The target is a nucleoside 2-deoxyribosyltransferase from Pseudomonadota, a type of enzyme that moves deoxyribose between nucleobases. The site spans several helices and their neighboring loops, with a mix of nonpolar, polar and charged side chains. The binder is a 63-residue minibinder that lays two helices across this surface.

Target sequence: MKVIYARQPLPFVNRAGGLVSQSIFLVGPTPRERSIPSWRPEALKILEDLNFEGTVFVPEDEGWGHFSPDTHQEQIWWEIKALGVTSCVAVWLNRELPHMPAFTTNTEVGLLLAFKPERLVFGIPPTARKTNYQATLARDLVQLHEAFGRYYVNANNAPIADTMHGMLSIAVQMADV

Starting binder: GLSEKEKEYIRDALAEYEISAKFLRFSIRKLEKKNTPAAKKLAKRIRQILEEDKEIYEELKKQ

Folding the sequences together gives this model.
């Protein structure tokens, strides 16, 4: 498994609209300070336990530190480029107020719905605040994915789970195509 | 009362919402220009996400 952290060089894609095969981008709230642990180290461990051998895009620094305001514009462009080439986007919607409001996460969901809706998987833990519209959207995406000839192996064939492990299990299947 | 750290989190979240809302409206406009039933359905779902986010924003402002 190869991990590409924030603002590191992205893999070359040699054709327009091409994707990095077997790739997962880990979208979700990023802790605002070091005393709040990121969820992404656990996600990487789960992906290793699932024997995922592809590429994982992580929009955090490798040291799990807080990135400075001076890198905000570079971070935004890096995220847009990485989201454009990833074959699967796993969205961990762990909204906890006030420290993880998840508004930036919803921005990425909105952009992906406009440009590549067939590539989204949601993880929405039962404790997340005000995520009912996101859960409804995830279930509705089944009909849109069927129009693209895509199907999932889970209960109700929906790209959504209530655990991180469940979300990442679906993401591995989706990234394989 | 709120701690100084909690006040800082709230200020940052309110600013984050303002930026996010602009991008969500942009995504809605892109989908509506496609003028297909599928794109209109996705745009409606983004409008619902934006409404839910606005509820959170107003809740935080009252702090």
């Amino acid at each position: 498994m190869k991990v590409i952290y924030a603002r590191q060089p992205l893999p070359f894609v040699n054709r327009a609209g091409g994707l990095v095969s077997q790739s997962i981008f880990l979208v979700g709230p990023t802790p605002r300070e070091r005393s709040i642990p990121s969820w992404r180290p656990e996600a990487l461990k789960i992906l290793e336990d699932l024997n995922f051998e592809g590429t994982v895009f992580v929009p955090e620094d490798e040291g799990w530190g807080h990135f400075s305001p001076d890198t905000h514009q570079e971070q935004i462009w890096w995220e847009i480029k990485a989201l454009g080439v990833t074959s699967c986007v796993a969205v961990w919607l762990n909204r906890e107020l006030p420290h993880m409001p998840a508004f930036t996460t919803n921005t990425e969901v909105g952009l992906l719905l406009a440009f590549k809706p067939e590539r989204l998987v949601f993880g929405i833990p039962p404790t997340a605040r005000k995520t009912n519209y996101q859960a409804t959207l995830a279930r509705d995406l089944v009909q849109l994915h069927e129009a693209f000839g895509r199907y999932y192996v889970n209960a109700n064939n929906a790209p959504i789970a209530d655990t991180m492990h469940g979300m990442l299990s679906i993401a591995v299947q989706m990234a394989d195509v | 009362g709120l701690s100084e750290k909690e006040k800082e989190y709230i200020r940052d979240a309110l600013a984050e919402y303002e930026i996010s809302a602009k991008f969500l409206r942009f995504s809605i406009r892109k989908l509506e220009k496609k003028n297909t039933p599928a794109a209109k359905k996705l745009a409606k779902r983004i409008r619902q996400i934006l409404e839910e986010d606005k509820e959170i924003y107003e809740e935080l402002k009252k702090q």

All the structures and binding outcomes here come from a model's predictions, and none has been measured. Each candidate makes one mutation in the incumbent, the best binder so far, and is judged against it.

The first candidate is D53A, in the binder's second helix. Asp53 forms a salt bridge with the target's Arg95, hydrogen bonds to Asn106 and rests against Phe103. The mutation is predicted to diminish binding. Alanine keeps only the Phe103 contact, which suggests that the carboxylate's polar interactions are worth having.

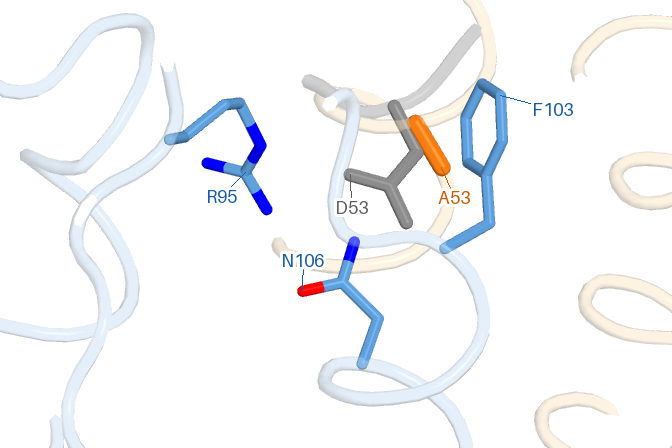
D53A beside target Arg95, Phe103 and Asn106, with the old side chain in gray, the new one in orange and target residues in blue. Dashes in these pictures mark polar contacts in a single prediction; a bond that most other predictions lack is treated as absent in the text.

K5Q replaces a lysine early in the first helix that forms a salt bridge with target Glu33. Predicted binding is essentially unchanged, so the starting design stays. Gln5 finds no steady partner on the target, implying that this charge pair is dispensable.

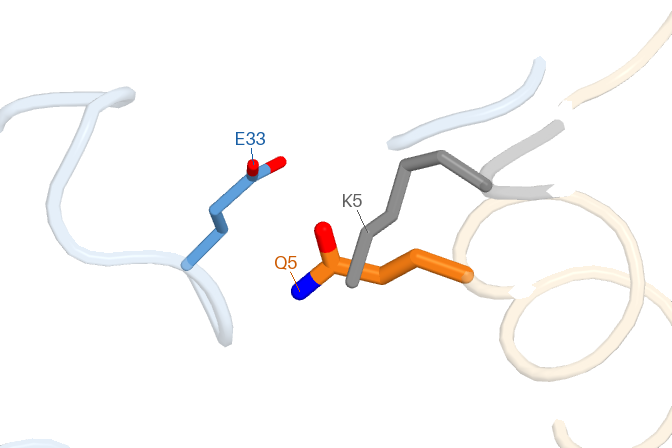
K5Q and the target's Glu33.

Farther along that helix, L31H changes a leucine lying against target Leu113 and Ala114. This candidate scores below the incumbent. Histidine touches target Leu113 and Phe148 and hydrogen bonds to the Leu113 backbone, but gives up Ala114. The new bond probably cannot make up for putting a polar ring on a nonpolar patch.

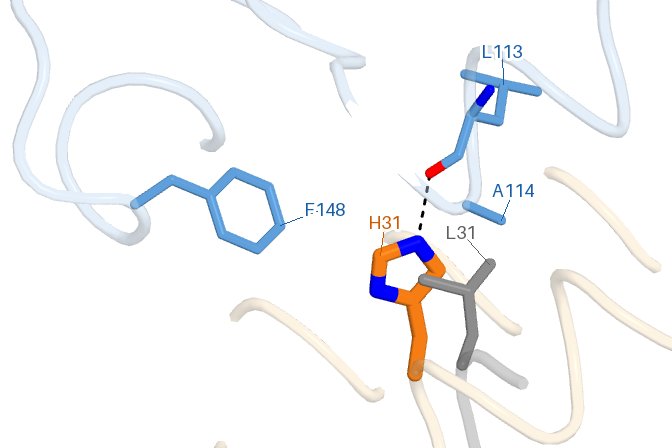
L31H with target Leu113, Ala114 and Phe148.

S20I falls in the middle of the first helix, where serine touches target Phe103 and hydrogen bonds to its backbone and to Thr107. Predicted binding is sharply reduced, and the model cannot place the binder with confidence. Isoleucine has no hydroxyl and takes up more room, so lost hydrogen bonds and crowding are both plausible causes.

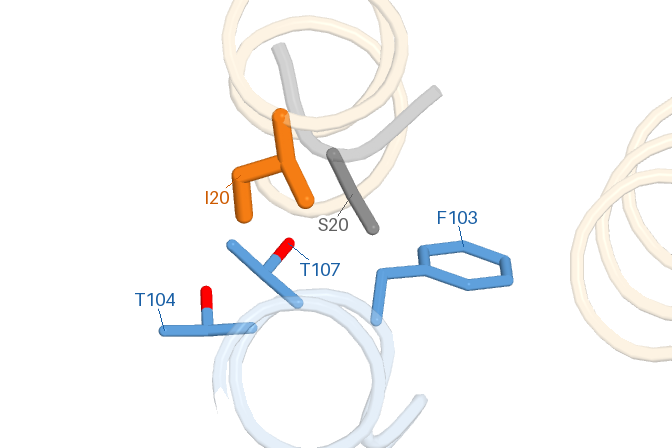
S20I laid onto the earlier design's pose, near target Phe103, Thr104 and Thr107.

Y9F removes the hydroxyl from a first-helix tyrosine that hydrogen bonds to target Glu33 and contacts Pro98 and His99. It scores about level with the incumbent and is not kept. Phe9 sits against target Arg32 and His99, and the hydroxyl's bond appears to matter little.

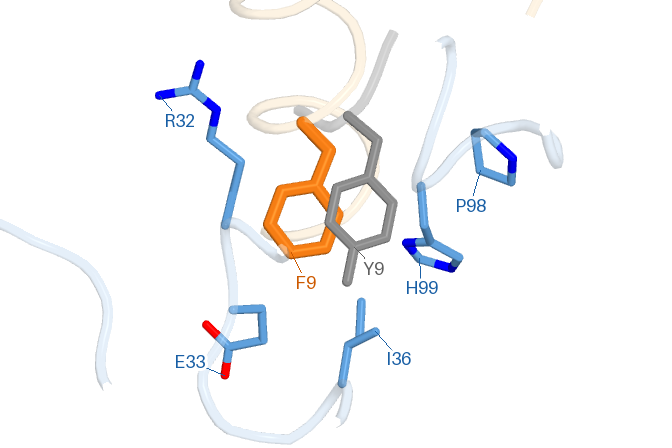
Y9F among target Arg32, Glu33, Ile36, Pro98 and His99.

In the second helix, Q48I replaces a glutamine that leans on target Tyr133. The candidate is predicted to bind far more weakly, and no reliable arrangement of the complex emerges. Glutamine's modest contact does not explain so large a loss.

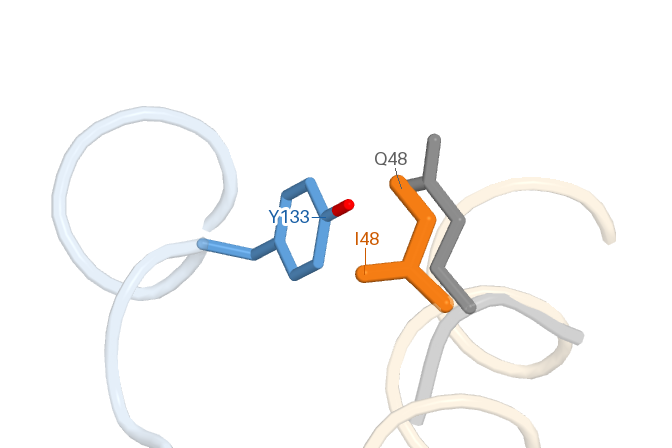
Q48I next to target Tyr133.

I46W enlarges a second-helix side chain that fits against target Gly110 and Leu113. The result is inferior by the score. Tryptophan touches the same residues, but the binder's Ser20 has its hydrogen bonds rearranged and its Phe26 loses target Leu111. The bulky ring may disturb how the neighboring helix sits.

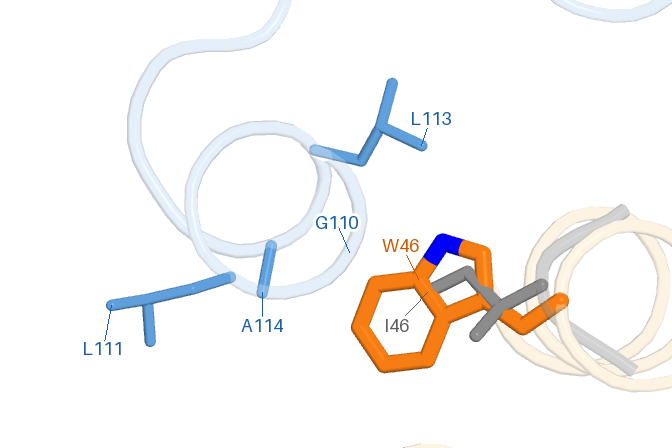
I46W facing target Gly110, Leu111, Leu113 and Ala114.

A38L lies near the start of the second helix, where alanine only grazes target Leu144. The mutation is predicted to boost binding greatly, and this candidate becomes the incumbent. Leu38 presses against Leu144, while the binder's Leu42 shifts from that residue to target Leu113 and Leu141. The longer nonpolar side chain seems to complete a cluster of leucines across the interface.

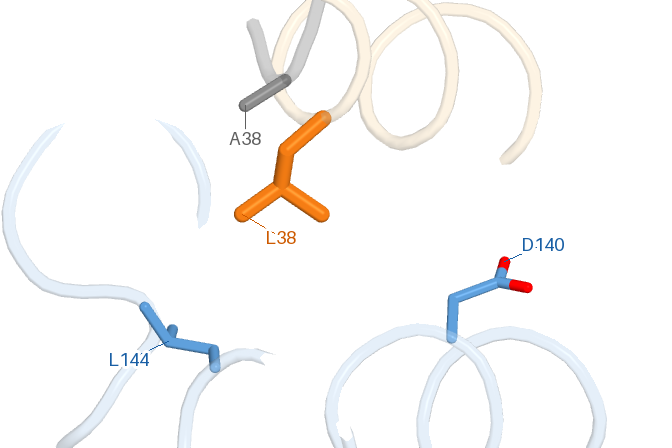
A38L with target Asp140 and Leu144.

Near the other end of that helix, E59P replaces a glutamate that touches target Leu97 and pairs with Arg129. It scores far below the incumbent. Pro59 makes no lasting target contact, and the binder's Glu52 loses a hydrogen bond to the backbone of target Asn132. Besides removing a salt bridge, proline probably distorts the helix, since it lacks the backbone NH used in helical hydrogen bonds.

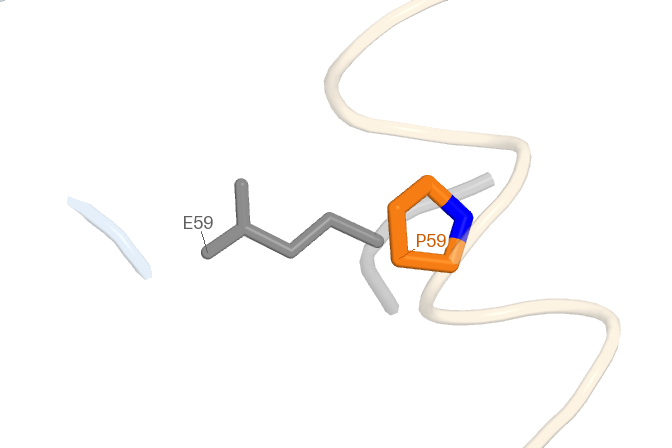
E59P, with the old binder laid onto the new pose.

F26Y adds a hydroxyl to a first-helix ring resting on target Leu111 and Phe115. Predicted binding holds steady, and the incumbent remains. Tyrosine keeps both partners, so the ring presumably does the same job in either form.

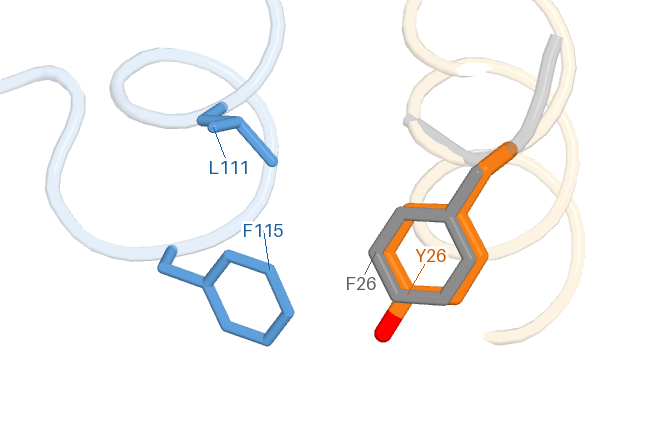
F26Y beside target Leu111 and Phe115.

L24A shortens a first-helix leucine that merely brushes target Asn106, Thr107 and Gly110. The candidate scores about the same and is set aside. Alanine just reaches Thr107, consistent with a position that adds little direct packing.

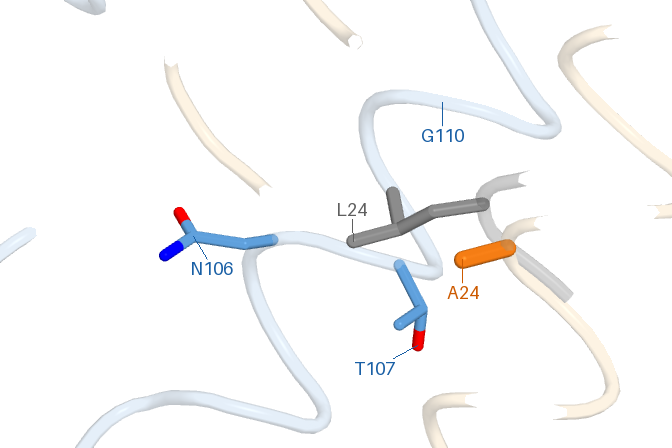
L24A near target Asn106, Thr107 and Gly110.

I56V trims a second-helix isoleucine nestled among target Arg95, Leu97, Phe103 and Lys130. This candidate is predicted to bind more tightly, making A38L/I56V the incumbent. Valine keeps all those neighbors. It may fit more comfortably, though the contacts themselves do not explain the gain.

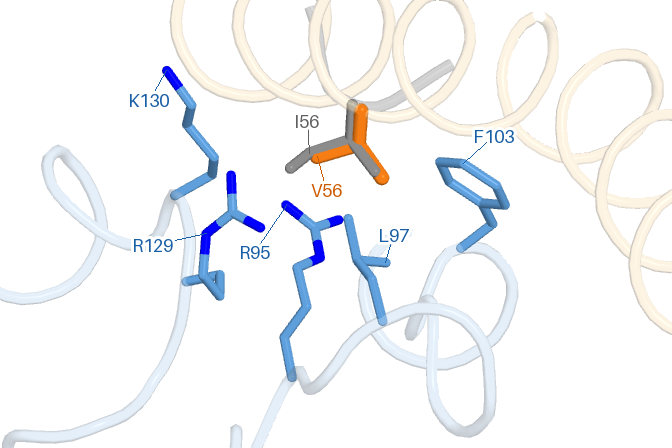
I56V among target Arg95, Leu97, Phe103, Arg129 and Lys130.

L42P changes the second-helix leucine that now contacts target Leu113 and Leu141. Predicted binding is greatly reduced. Proline only skims target Leu113 and Leu137, so it likely leaves a hole in the leucine cluster as well as straining the helix.

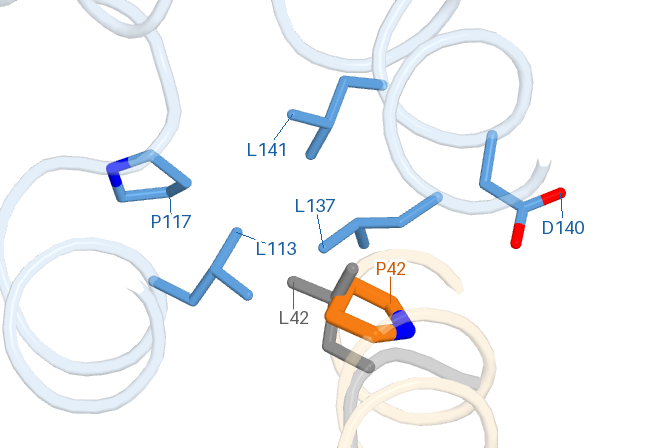
L42P with target Leu113, Pro117, Leu137, Asp140 and Leu141.

Y9N returns to the binder's Tyr9, which in this incumbent touches target Arg32, Glu33 and His99 and hydrogen bonds to the Arg32 backbone. The score hardly moves, and tyrosine stays. Asparagine preserves the Arg32 interactions and hydrogen bonds to Glu33. Taken with Y9F, this suggests that the target's loops here accept either an aromatic ring or a small polar group.

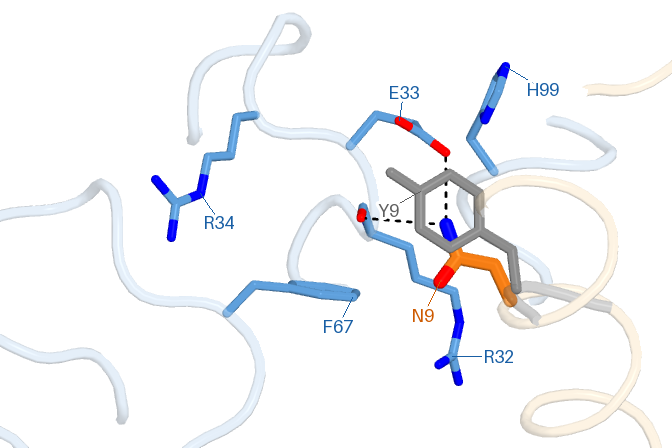
Y9N near target Arg32, Glu33, Arg34, Phe67 and His99.

Midway along the second helix, I49S replaces an isoleucine lying against target Asn106 and Gln134. The mutation is predicted to diminish binding severely. Serine gains a hydrogen bond to Asn106 but loses the packing, and the binder's Leu42 and Glu52 also lose contacts. Although the neighbors are polar, filling the space seems to matter more than bonding to them.

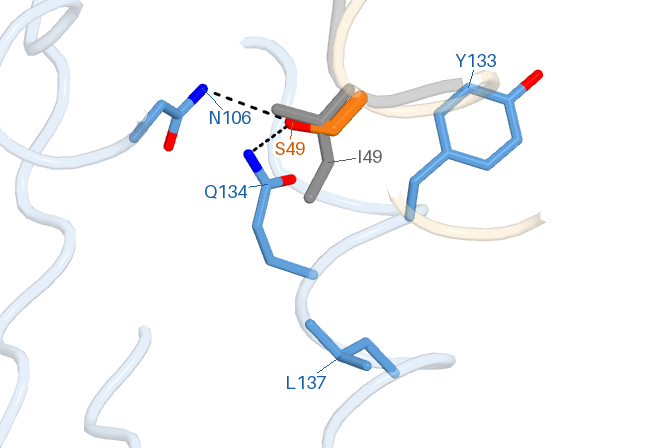
I49S with target Asn106, Tyr133, Gln134 and Leu137.

F23A strips the ring from a first-helix phenylalanine touching target Thr107. Predicted binding is about unchanged, and the mutation is not carried forward. Alanine still reaches Thr107, so most of the ring appears unnecessary.

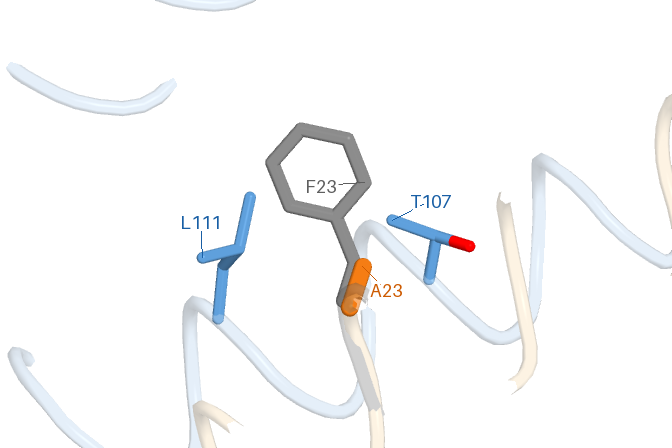
F23A beside target Thr107 and Leu111.

Q63M alters the binder's C-terminal residue, just beyond the second helix, which makes glancing contact with target Pro98. It scores on a par with the incumbent, which stays. Methionine settles against target Leu97 and Pro98, but a chain end may be too mobile for that packing to count for much.

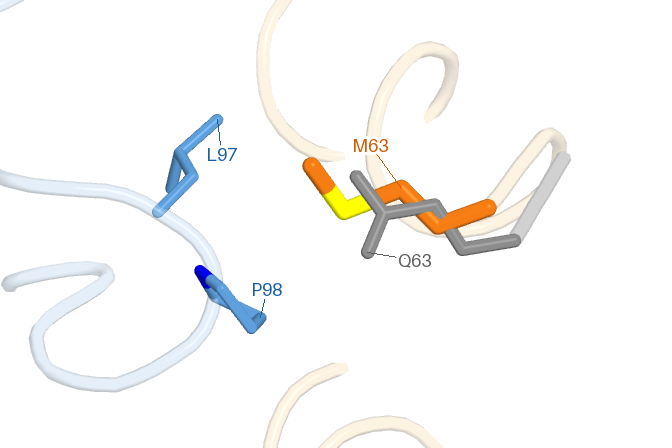
Q63M next to target Leu97 and Pro98.

L38R puts a charged residue in place of the second-helix leucine that meets target Leu144. The candidate is predicted to bind more weakly. Arginine still contacts Leu144, but the binder's Leu42 loses target Leu113 and Leu141. Reach alone is apparently not enough: leucine offers both the length that alanine lacks and the nonpolar tip that arginine lacks.

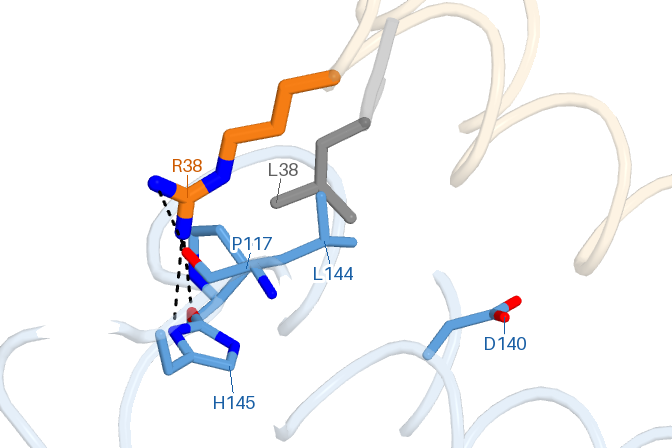
L38R with target Pro117, Asp140, Leu144 and His145.

The best design overall is A38L/I56V, which scores far above the starting binder and has a confidently predicted interface.

Final binder: GLSEKEKEYIRDALAEYEISAKFLRFSIRKLEKKNTPLAKKLAKRIRQILEEDKEVYEELKKQ

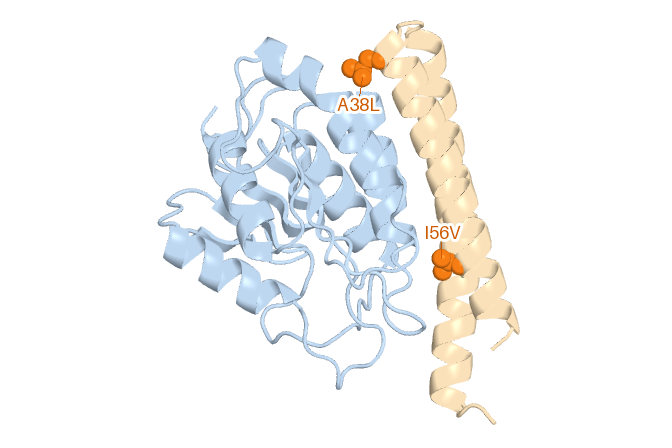
The final complex, with the target in pale blue, the binder in pale orange and the side chains changed by A38L/I56V as orange spheres.

For this target, the predictions favor a binder with well-sized aliphatic side chains. Leucines at binder positions 31, 38 and 42 cover the nonpolar patch formed by target Leu113, Ala114, Leu141 and Leu144, with Leu38 giving the largest predicted gain. Along the second helix, isoleucine is preferred to tryptophan at 46 and to serine at 49, while valine is preferred to isoleucine at 56.

The predictions also favor keeping particular polar residues on the binder: a small hydrogen-bonding Ser20 against target Phe103 and Thr107, and an acidic Asp53 against target Arg95 and Asn106. The binder's Gln48 and Glu59 are worth retaining too, though the role of the first is unexplained and the second is compared only with proline. Binder positions 5, 9, 23, 24, 26 and 63 tolerate the substitutions tried. The changes to avoid, by these predictions, are proline in the second helix, extra bulk at 20 or 46, and polar or charged replacements at 31, 38 or 49, even when they bring a new hydrogen bond.